Mutating a nanobody against a Bifidobacterium transcription regulator

The target is a transcription regulator from Bifidobacterium, and the sequence used here may cover just one of its domains. The binder is a 113-residue nanobody.

Target sequence: MRLVLQQMTYFVAVVEEGTFLRAAERCNISQSAISQQIKALEGRLGVPLLRRSGRGFELTEAGEYFYNRSRSLLRSVDTLTKRTREIGDQAHSSLAVGYLHLSARLNSCKR

Starting nanobody: QVQLQESGGGLVQPGGSLRLSCAASGTTISDDYHGWYRQAPGKERELVASISIRGTTNYAESVEGRFTISRDNVKNTLYLQMNSLKPEDTAMYYCRDVYYSSWGQGTQVTVSS

Modelled complex:
Amino acid sequence: MRLVLQQMTYFVAVVEEGTFLRAAERCNISQSAISQQIKALEGRLGVPLLRRSGRGFELTEAGEYFYNRSRSLLRSVDTLTKRTREIGDQAHSSLAVGYLHLSARLNSCKR
Amino acid sequence: QVQLQESGGGLVQPGGSLRLSCAASGTTISDDYHGWYRQAPGKERELVASISIRGTTNYAESVEGRFTISRDNVKNTLYLQMNSLKPEDTAMYYCRDVYYSSWGQGTQVTVSS
Repeated sequence: MRLVLQQMTYFVAVVEEGTFLRAAERCNISQSAISQQIKALEGRLGVPLLRRSGRGFELTEAGEYFYNRSRSLLRSVDTLTKRTREIGDQAHSSLAVGYLHLSARLNSCKR
Repeated sequence: QVQLQESGGGLVQPGGSLRLSCAASGTTISDDYHGWYRQAPGKERELVASISIRGTTNYAESVEGRFTISRDNVKNTLYLQMNSLKPEDTAMYYCRDVYYSSWGQGTQVTVSS
């Protein structure tokens, strides 16, 4: 089973913002799209991460675990990306034009 | 070490108000997702109110419009303002820090005529 880092980023945004609407705005996608991505993530994991509560949602026990671990993992990916770029810039510091970098995929959501 | 200490519970008449406090140490309230939960005798613990890192609040239908969750980042304290209290609100109330999976000891709220 392969996890999609983008779906992790969407899930973390939903939890941090507290609503699908604000998470979708943060990630520059539609509310229906982020909702479908969360459902797809739950399908990959075989368990729900969120459940309906009041007018919003609450985290399941699995959702709490996944959120906590995903926060830490995404920070590590950020560090990996930054350190890789720093090392590459030191080796080829004269050219930085036209590169497509890993963080663009992971930063589809604003911080 | 994360410690959560609830206070502010007590005995109150129907229609009354209470404010619960949850003082946190070893963690920063604004960095984590928090909630207030309650458990009445013979029932499962249920979420009453939550506040996201960005400040978005959510409430159980049974308390919507009567309860307000808030936080004071200077005092590192989570609050639950409970108005228009009903006998059905009688329960042990707990605060929870989701990141550390930590619970407080709880504070009893009893609403009786």

Residues are numbered sequentially along each chain, without an antibody numbering scheme. The site includes an acidic helix end at target Glu16 and Glu17, which faces the binder's CDR2 loop, and a loop and strand from Ser53 to Leu59. A second target helix presents Glu64, Asn68 and Arg71 toward CDR3 and CDR1.

All structures and outcomes here are computed predictions, and none comes from an experiment. Each trial mutates the running best, which is initially the starting nanobody.

1. Y33F removes the hydroxyl from binder Tyr33, a CDR1 residue that grazes target Val15, Phe57 and Glu58. The model says the interface holds about as well as before, and the running best stays. Phe33 packs against Val15, so the hydroxyl appears dispensable.

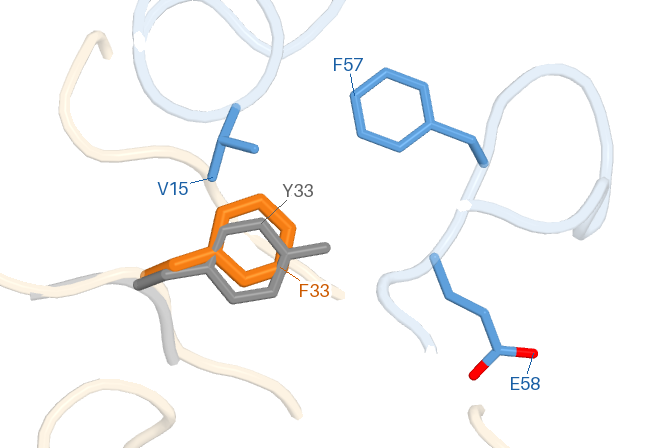
Y33F is shown near target Val15, Phe57 and Glu58, with the old side chain gray, the new one orange and target residues blue. Only one of the repeated predictions is pictured each time, with dashes for its possible hydrogen bonds; a bond that most other predictions lack is treated as absent in the text.

2. Y33S replaces the same lightly touching ring with a small polar side chain. Compared with the running best, it produces far looser predicted binding and is dropped. The model cannot place this variant reliably. Bulk here may help cover target Val15 or support the binder's own loop.

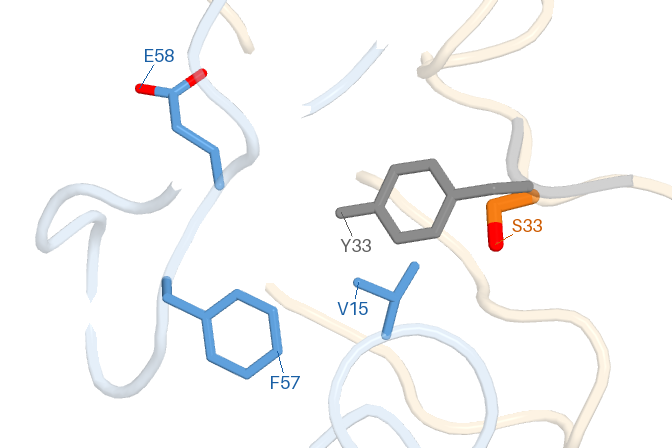
Y33S is overlaid on the earlier pose beside target Val15, Phe57 and Glu58.

3. S52A takes the hydroxyl off CDR2 Ser52, which hydrogen-bonds to the backbone of target Glu16. The variant looks like a better binder in the prediction and becomes the running best. Ala52 only brushes target Val15 through Gly18. A hydrogen bond may gain little when its partners must first shed water, but the contacts do not explain the improvement.

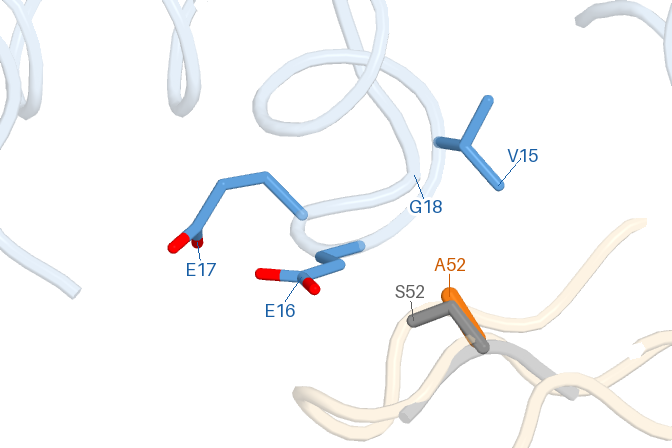
S52A is shown with target Val15, Glu16, Glu17 and Gly18.

4. D31G+Y100T changes CDR1 Asp31, now only glancing off target Arg71, and CDR3 Tyr100, which has no stable target contact. The model says the pair strengthens the interface, and both mutations are carried forward. Gly31 stays marginal and Thr100 makes no lasting contact, while binder Tyr99 loses its backbone hydrogen bond to Asn68 and its packing on Arg71. Altered loop shape might account for the gain, and neither mutation can be credited alone.

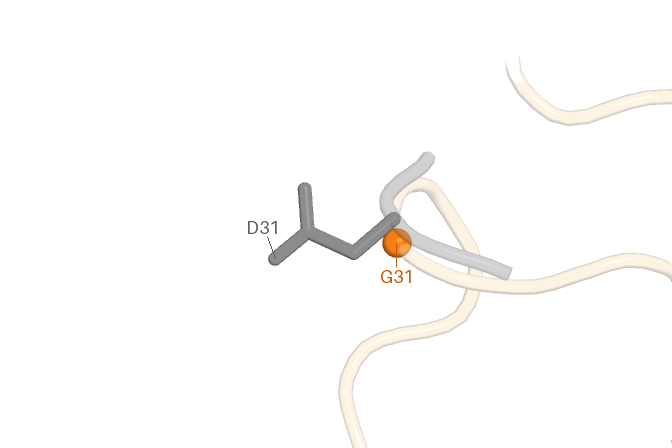
D31G is shown with no target residue close enough to draw.

5. I53F+R96Y puts aromatic rings in place of CDR2 Ile53, which packs against target Glu16, and CDR3 Arg96, which forms a salt bridge with target Glu64. Predicted binding is far looser, so the pair is discarded. No dependable pose emerges. Tyrosine cannot reproduce the charge pairing, a plausible cause, although this trial cannot separate the two mutations.

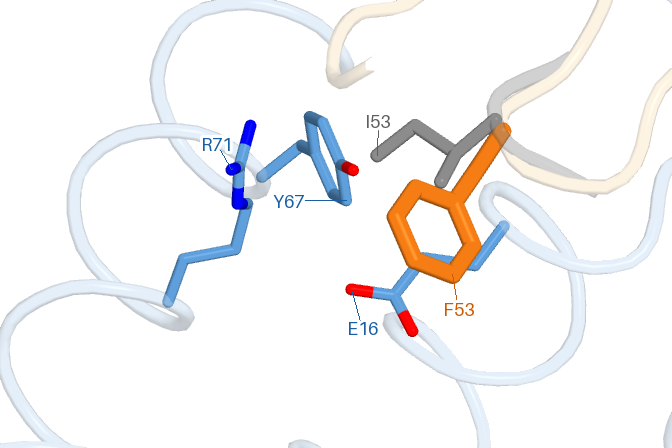
I53F is overlaid on the earlier pose with target Glu16, Tyr67 and Arg71.

6. Y33L+Y59W alters binder Tyr33, now packed against target Val15 and Leu59, and CDR2 Tyr59, which skims target Gly54 and Arg55. The variant looks like a worse binder in the model and is not kept. Leu33 makes only faint contact and Trp59 remains peripheral, though binder Thr56 gains a hydrogen bond to Arg22. Branched leucine may fit the hydrophobic patch poorly, or the larger tryptophan may be responsible.

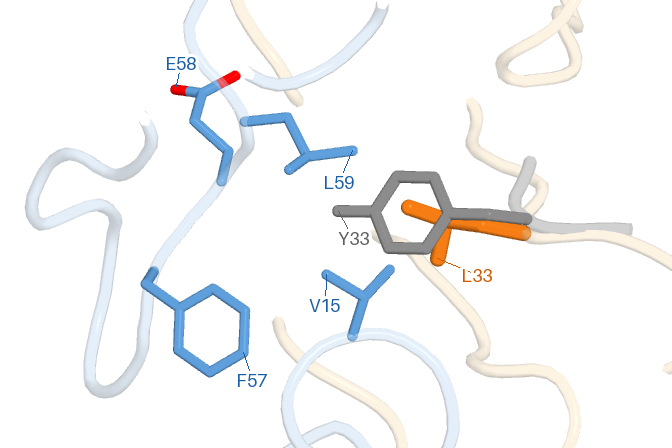
Y33L is shown with target Val15, Phe57, Glu58 and Leu59.

7. Y33M offers target Val15 and Leu59 a flexible hydrophobic chain in place of the binder's Tyr33 ring. The model says the interface is about as strong, so tyrosine stays. Met33 touches both residues lightly, and binder Thr56 again bonds to Arg22. Leucine showed the same contact pattern, so these contacts alone cannot explain the different outcomes. An aromatic ring seems optional if the replacement has enough size.

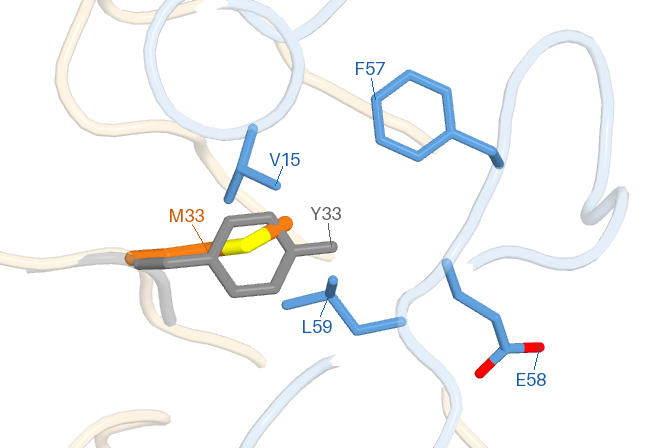
Y33M is shown beside target Val15, Phe57, Glu58 and Leu59.

8. Y99K replaces CDR3 Tyr99, which packs against target Asn68, with a long, positively charged side chain. It produces tighter predicted binding and joins the running best. Lys99 restores the backbone hydrogen bond to Asn68 but forms no salt bridge. Since the bond uses the binder's main chain, the benefit may come from a loop that settles more easily without the ring.

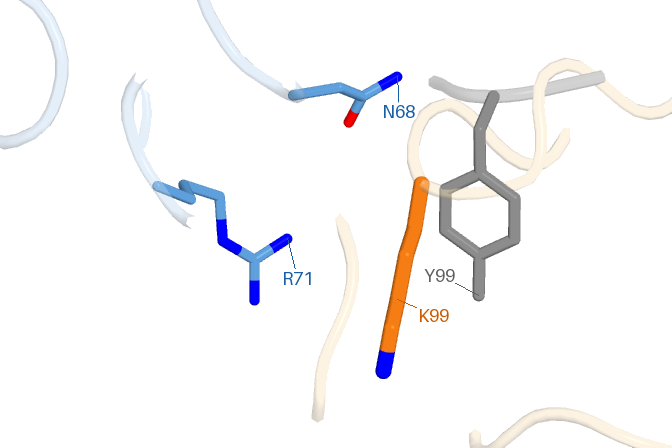
Y99K is shown with target Asn68 and Arg71.

9. A52T+T56S changes two CDR2 residues: Ala52, lying lightly against target Val15 through Gly18, and Thr56, which bonds to the Glu17 backbone and packs on Gly18. The modelled variant looks like a worse binder and is set aside. Thr52 packs on Glu16 and bonds to its backbone, while Ser56 keeps the Glu17 bond and adds one to Arg22. Binder Tyr37 also gains a hydrogen bond to Glu64. However, the Gly18 packing disappears, as does the main-chain bond from binder Arg54 to Glu16. New hydrogen bonds apparently do not make up for a disturbed loop fit.

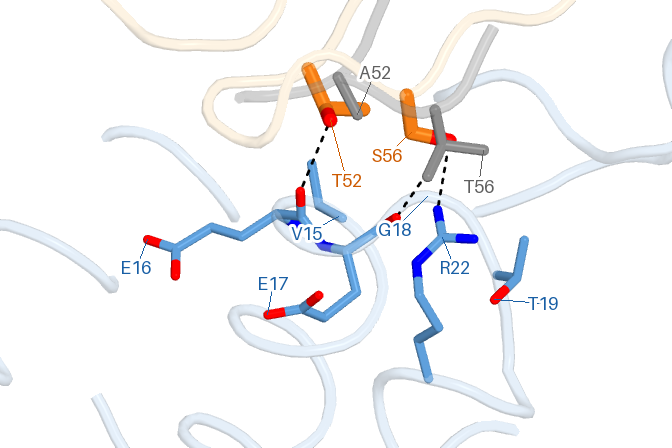
A52T+T56S is shown with target Val15 through Thr19 and Arg22.

10. V98D puts a negative charge at CDR3 Val98, which packs against target Glu64 and Tyr67 and bonds through its backbone to Asn68. The model says this greatly weakens the interface, and valine is retained. The variant has no convincing pose. Aspartate would lose the nonpolar contact and place a partly buried carboxylate near Glu64, both probably costly.

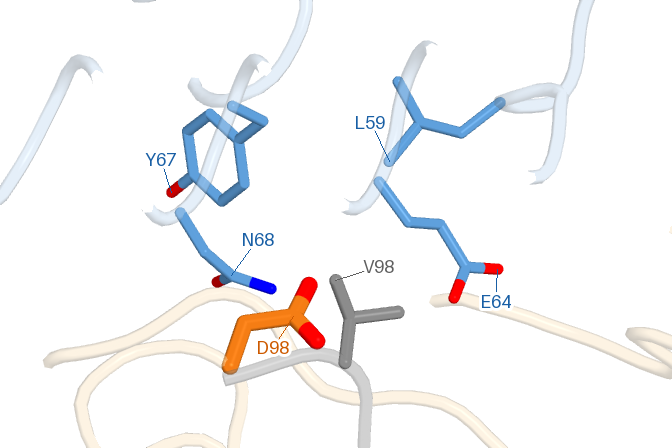
V98D is shown with target Leu59, Glu64, Tyr67 and Asn68.

11. R54Y replaces a well-connected CDR2 residue. Binder Arg54 packs on target Glu16 and Glu17, forms a salt bridge with Glu17, and hydrogen-bonds to the backbones of Glu16 and Arg111, but it also lies near the like charge of Arg26. Predicted binding is equivalent, and arginine stays. Tyr54 packs against Glu16, Glu17 and Arg111. That packing, with relief from repulsion, may balance the lost polar contacts.

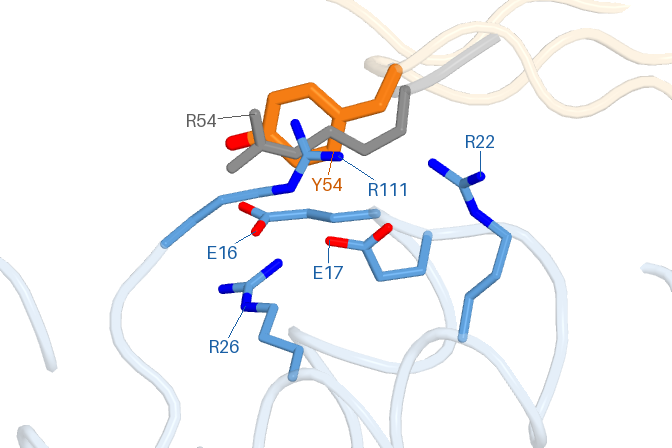
R54Y is shown with target Glu16, Glu17, Arg22, Arg26 and Arg111.

12. I53F alone enlarges binder Ile53, which packs on target Glu16 and shares a main-chain hydrogen bond with it. The variant looks neither better nor worse in the prediction and is not adopted. Phe53 preserves both contacts, although binder Val98 loses its packing on Tyr67. This tolerance points to R96Y as the likelier problem in trial 5, though the running best has since changed.

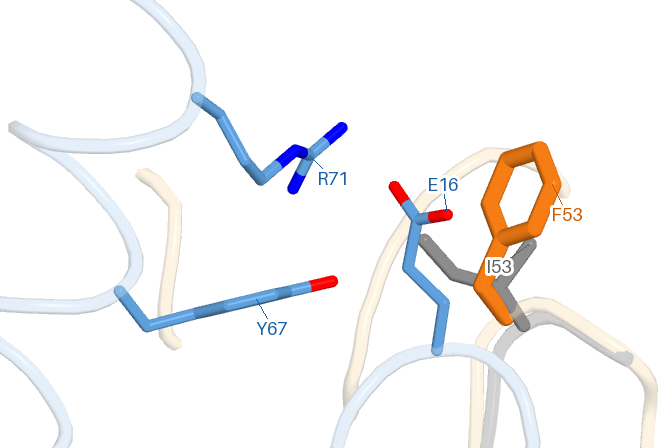
I53F is shown with target Glu16, Tyr67 and Arg71.

13. Y33W+R54P enlarges the binder ring that rests on target Val15 and Leu59 and substitutes proline for Arg54, with its bonds to Glu16, Glu17 and Arg111. The model says the interface is much weaker, and the pair is rejected. Trp33 packs only on Val15, and Pro54 only on Glu17 and Arg22. Tyr54 also lacked arginine's bonds, so their loss is unlikely to be the whole reason. Proline may distort CDR2, and tryptophan may fit badly.

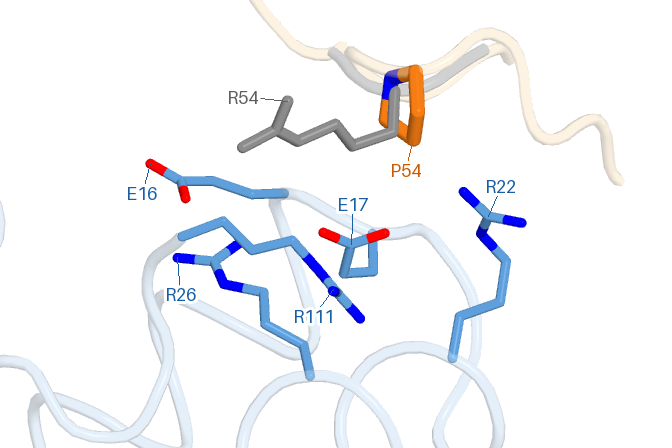
R54P is shown with target Glu16, Glu17, Arg22, Arg26 and Arg111.

14. K99Q removes the charge from binder Lys99, whose backbone bonds to target Asn68. It produces equivalent predicted binding, and lysine remains. Gln99 only brushes Asn68 and Arg71, and binder Arg54 now sits near the like charge of target Arg111. Neither the lysine charge nor its backbone bond seems essential, so the gain in trial 8 may owe more to replacing tyrosine with a flexible polar chain.

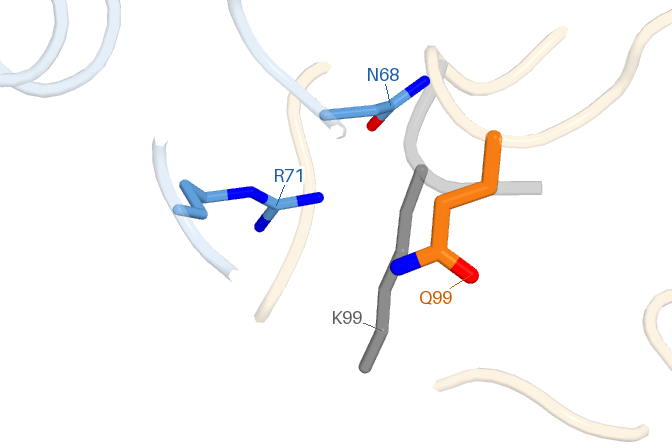
K99Q is shown with target Asn68 and Arg71.

15. R96N shortens and neutralizes binder Arg96, the salt-bridge partner of target Glu64. The variant looks like a worse binder to the model, so arginine is kept. Asn96 scarcely reaches Glu64. This single mutation supports the inference that the position benefits from length and positive charge.

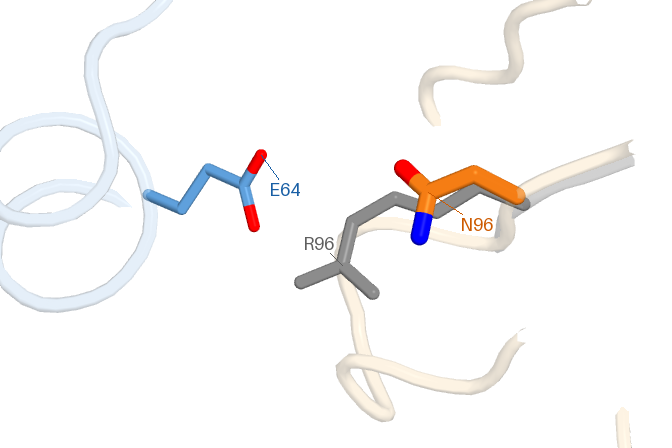
R96N is shown with target Glu64.

16. Y33H+V98P changes binder Tyr33, on target Val15 and Leu59, and binder Val98, which contacts Glu64, Tyr67 and Asn68. The model says the interface is about equally strong, and the running best is unchanged. His33 packs on Val15, Leu59, Glu64 and Tyr67 and hydrogen-bonds to Glu64. Pro98 keeps only the backbone bond to Asn68. Histidine may take over the surface valine covered, so neither mutation is necessarily neutral alone.

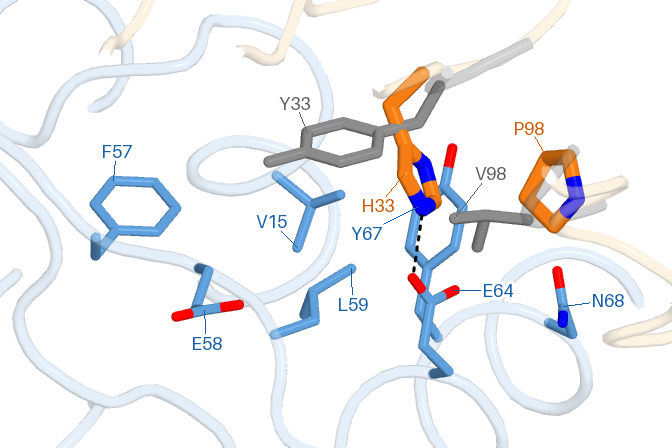
Y33H+V98P is shown with target Val15, Phe57 through Leu59, Glu64, Tyr67 and Asn68.

17. N58D swaps amide for carboxylate at CDR2 Asn58, which hydrogen-bonds to the backbones of target Ser53, Gly56 and Phe57. Predicted binding is far looser, and the mutation is dropped. The model finds no reliable arrangement for the complex. The asparagine side chain can donate hydrogen bonds and charged aspartate cannot, so the swap probably leaves a negative charge facing backbone carbonyls.

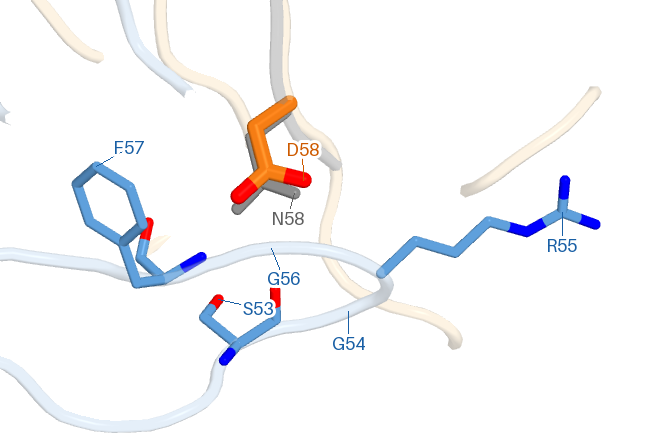
N58D is overlaid on the earlier pose with target Ser53 through Phe57.

18. D32Y+Y33W enlarges two CDR1 residues: Asp32, now only grazing target Arg71, and Tyr33, packed on Val15 and Leu59. The variant looks like a worse binder in the prediction and is not kept. Tyr32 skims Asn68 and Arg71, Trp33 hardly touches Val15, and binder Asn58 loses its bond to Phe57. Both tryptophan variants lose Leu59 contact, suggesting an oversized ring, but neither tests it alone.

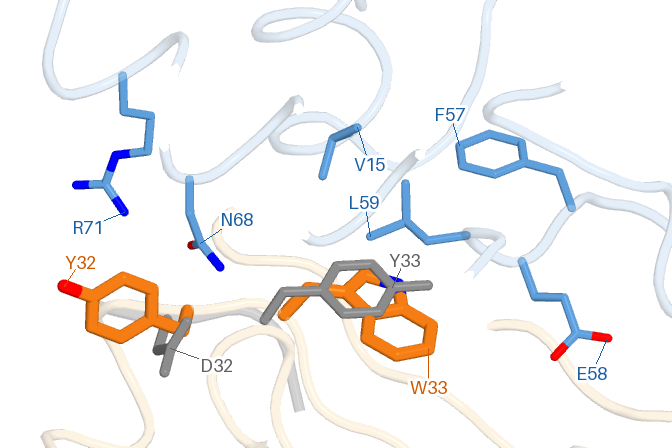
D32Y+Y33W is shown with target Val15, Phe57 through Leu59, Asn68 and Arg71.

19. A52S returns the original hydroxyl to binder Ala52, which lies lightly against target Val15 through Gly18. The model says the interface is about as strong, and alanine stays. Ser52 regains its bond to the Glu16 backbone without evident benefit. Alanine's advantage in trial 3 may therefore depend on the surrounding sequence.

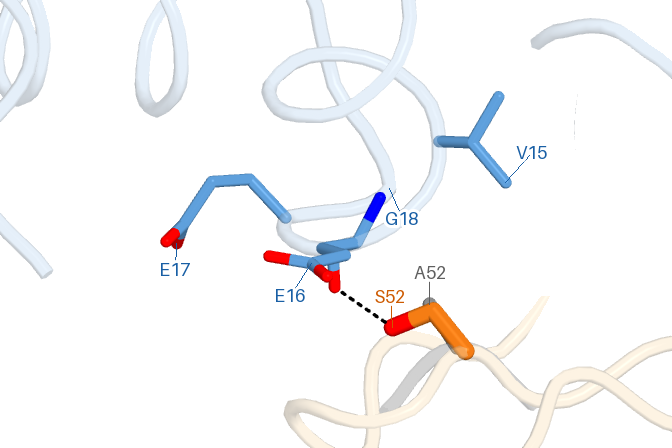
A52S is shown with target Val15, Glu16, Glu17 and Gly18.

The overall best design comes from trial 8 and carries D31G+S52A+Y99K+Y100T. It is predicted to bind far better than the starting nanobody, with moderate confidence in the modelled interface.

Final nanobody: QVQLQESGGGLVQPGGSLRLSCAASGTTISGDYHGWYRQAPGKERELVASIAIRGTTNYAESVEGRFTISRDNVKNTLYLQMNSLKPEDTAMYYCRDVKTSSWGQGTQVTVSS

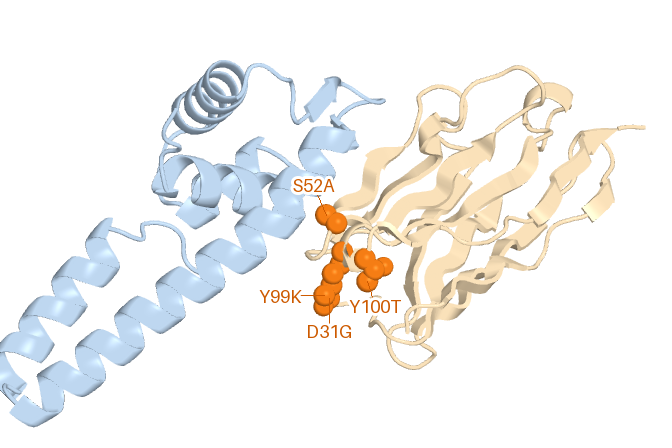
The final complex is shown with the target pale blue, the binder pale orange and the side chains that differ from the start as orange spheres.

For this target, the predictions favor keeping Asn58 against the backbone of the target's Ser53 to Phe57 stretch and a long positive side chain at binder position 96 opposite Glu64. They favor an uncharged residue such as valine at 98, by target Glu64 and Tyr67. Position 33 suits a substantial side chain over target Val15 and Leu59, with tyrosine, phenylalanine and methionine all serving.

Along target Glu16 to Gly18, the predictions favor a small residue at binder position 52 with Thr56 retained, while 53 accepts isoleucine or phenylalanine and 54 accepts arginine or tyrosine. Position 99 suits a flexible polar chain, and Gly31 and Thr100 are supported only as a pair. The predictions argue against aspartate at 58 or 98, serine at 33 and losing the charge at 96. Tryptophan at 33 and proline at 54 also warrant caution, though they appear only in combinations.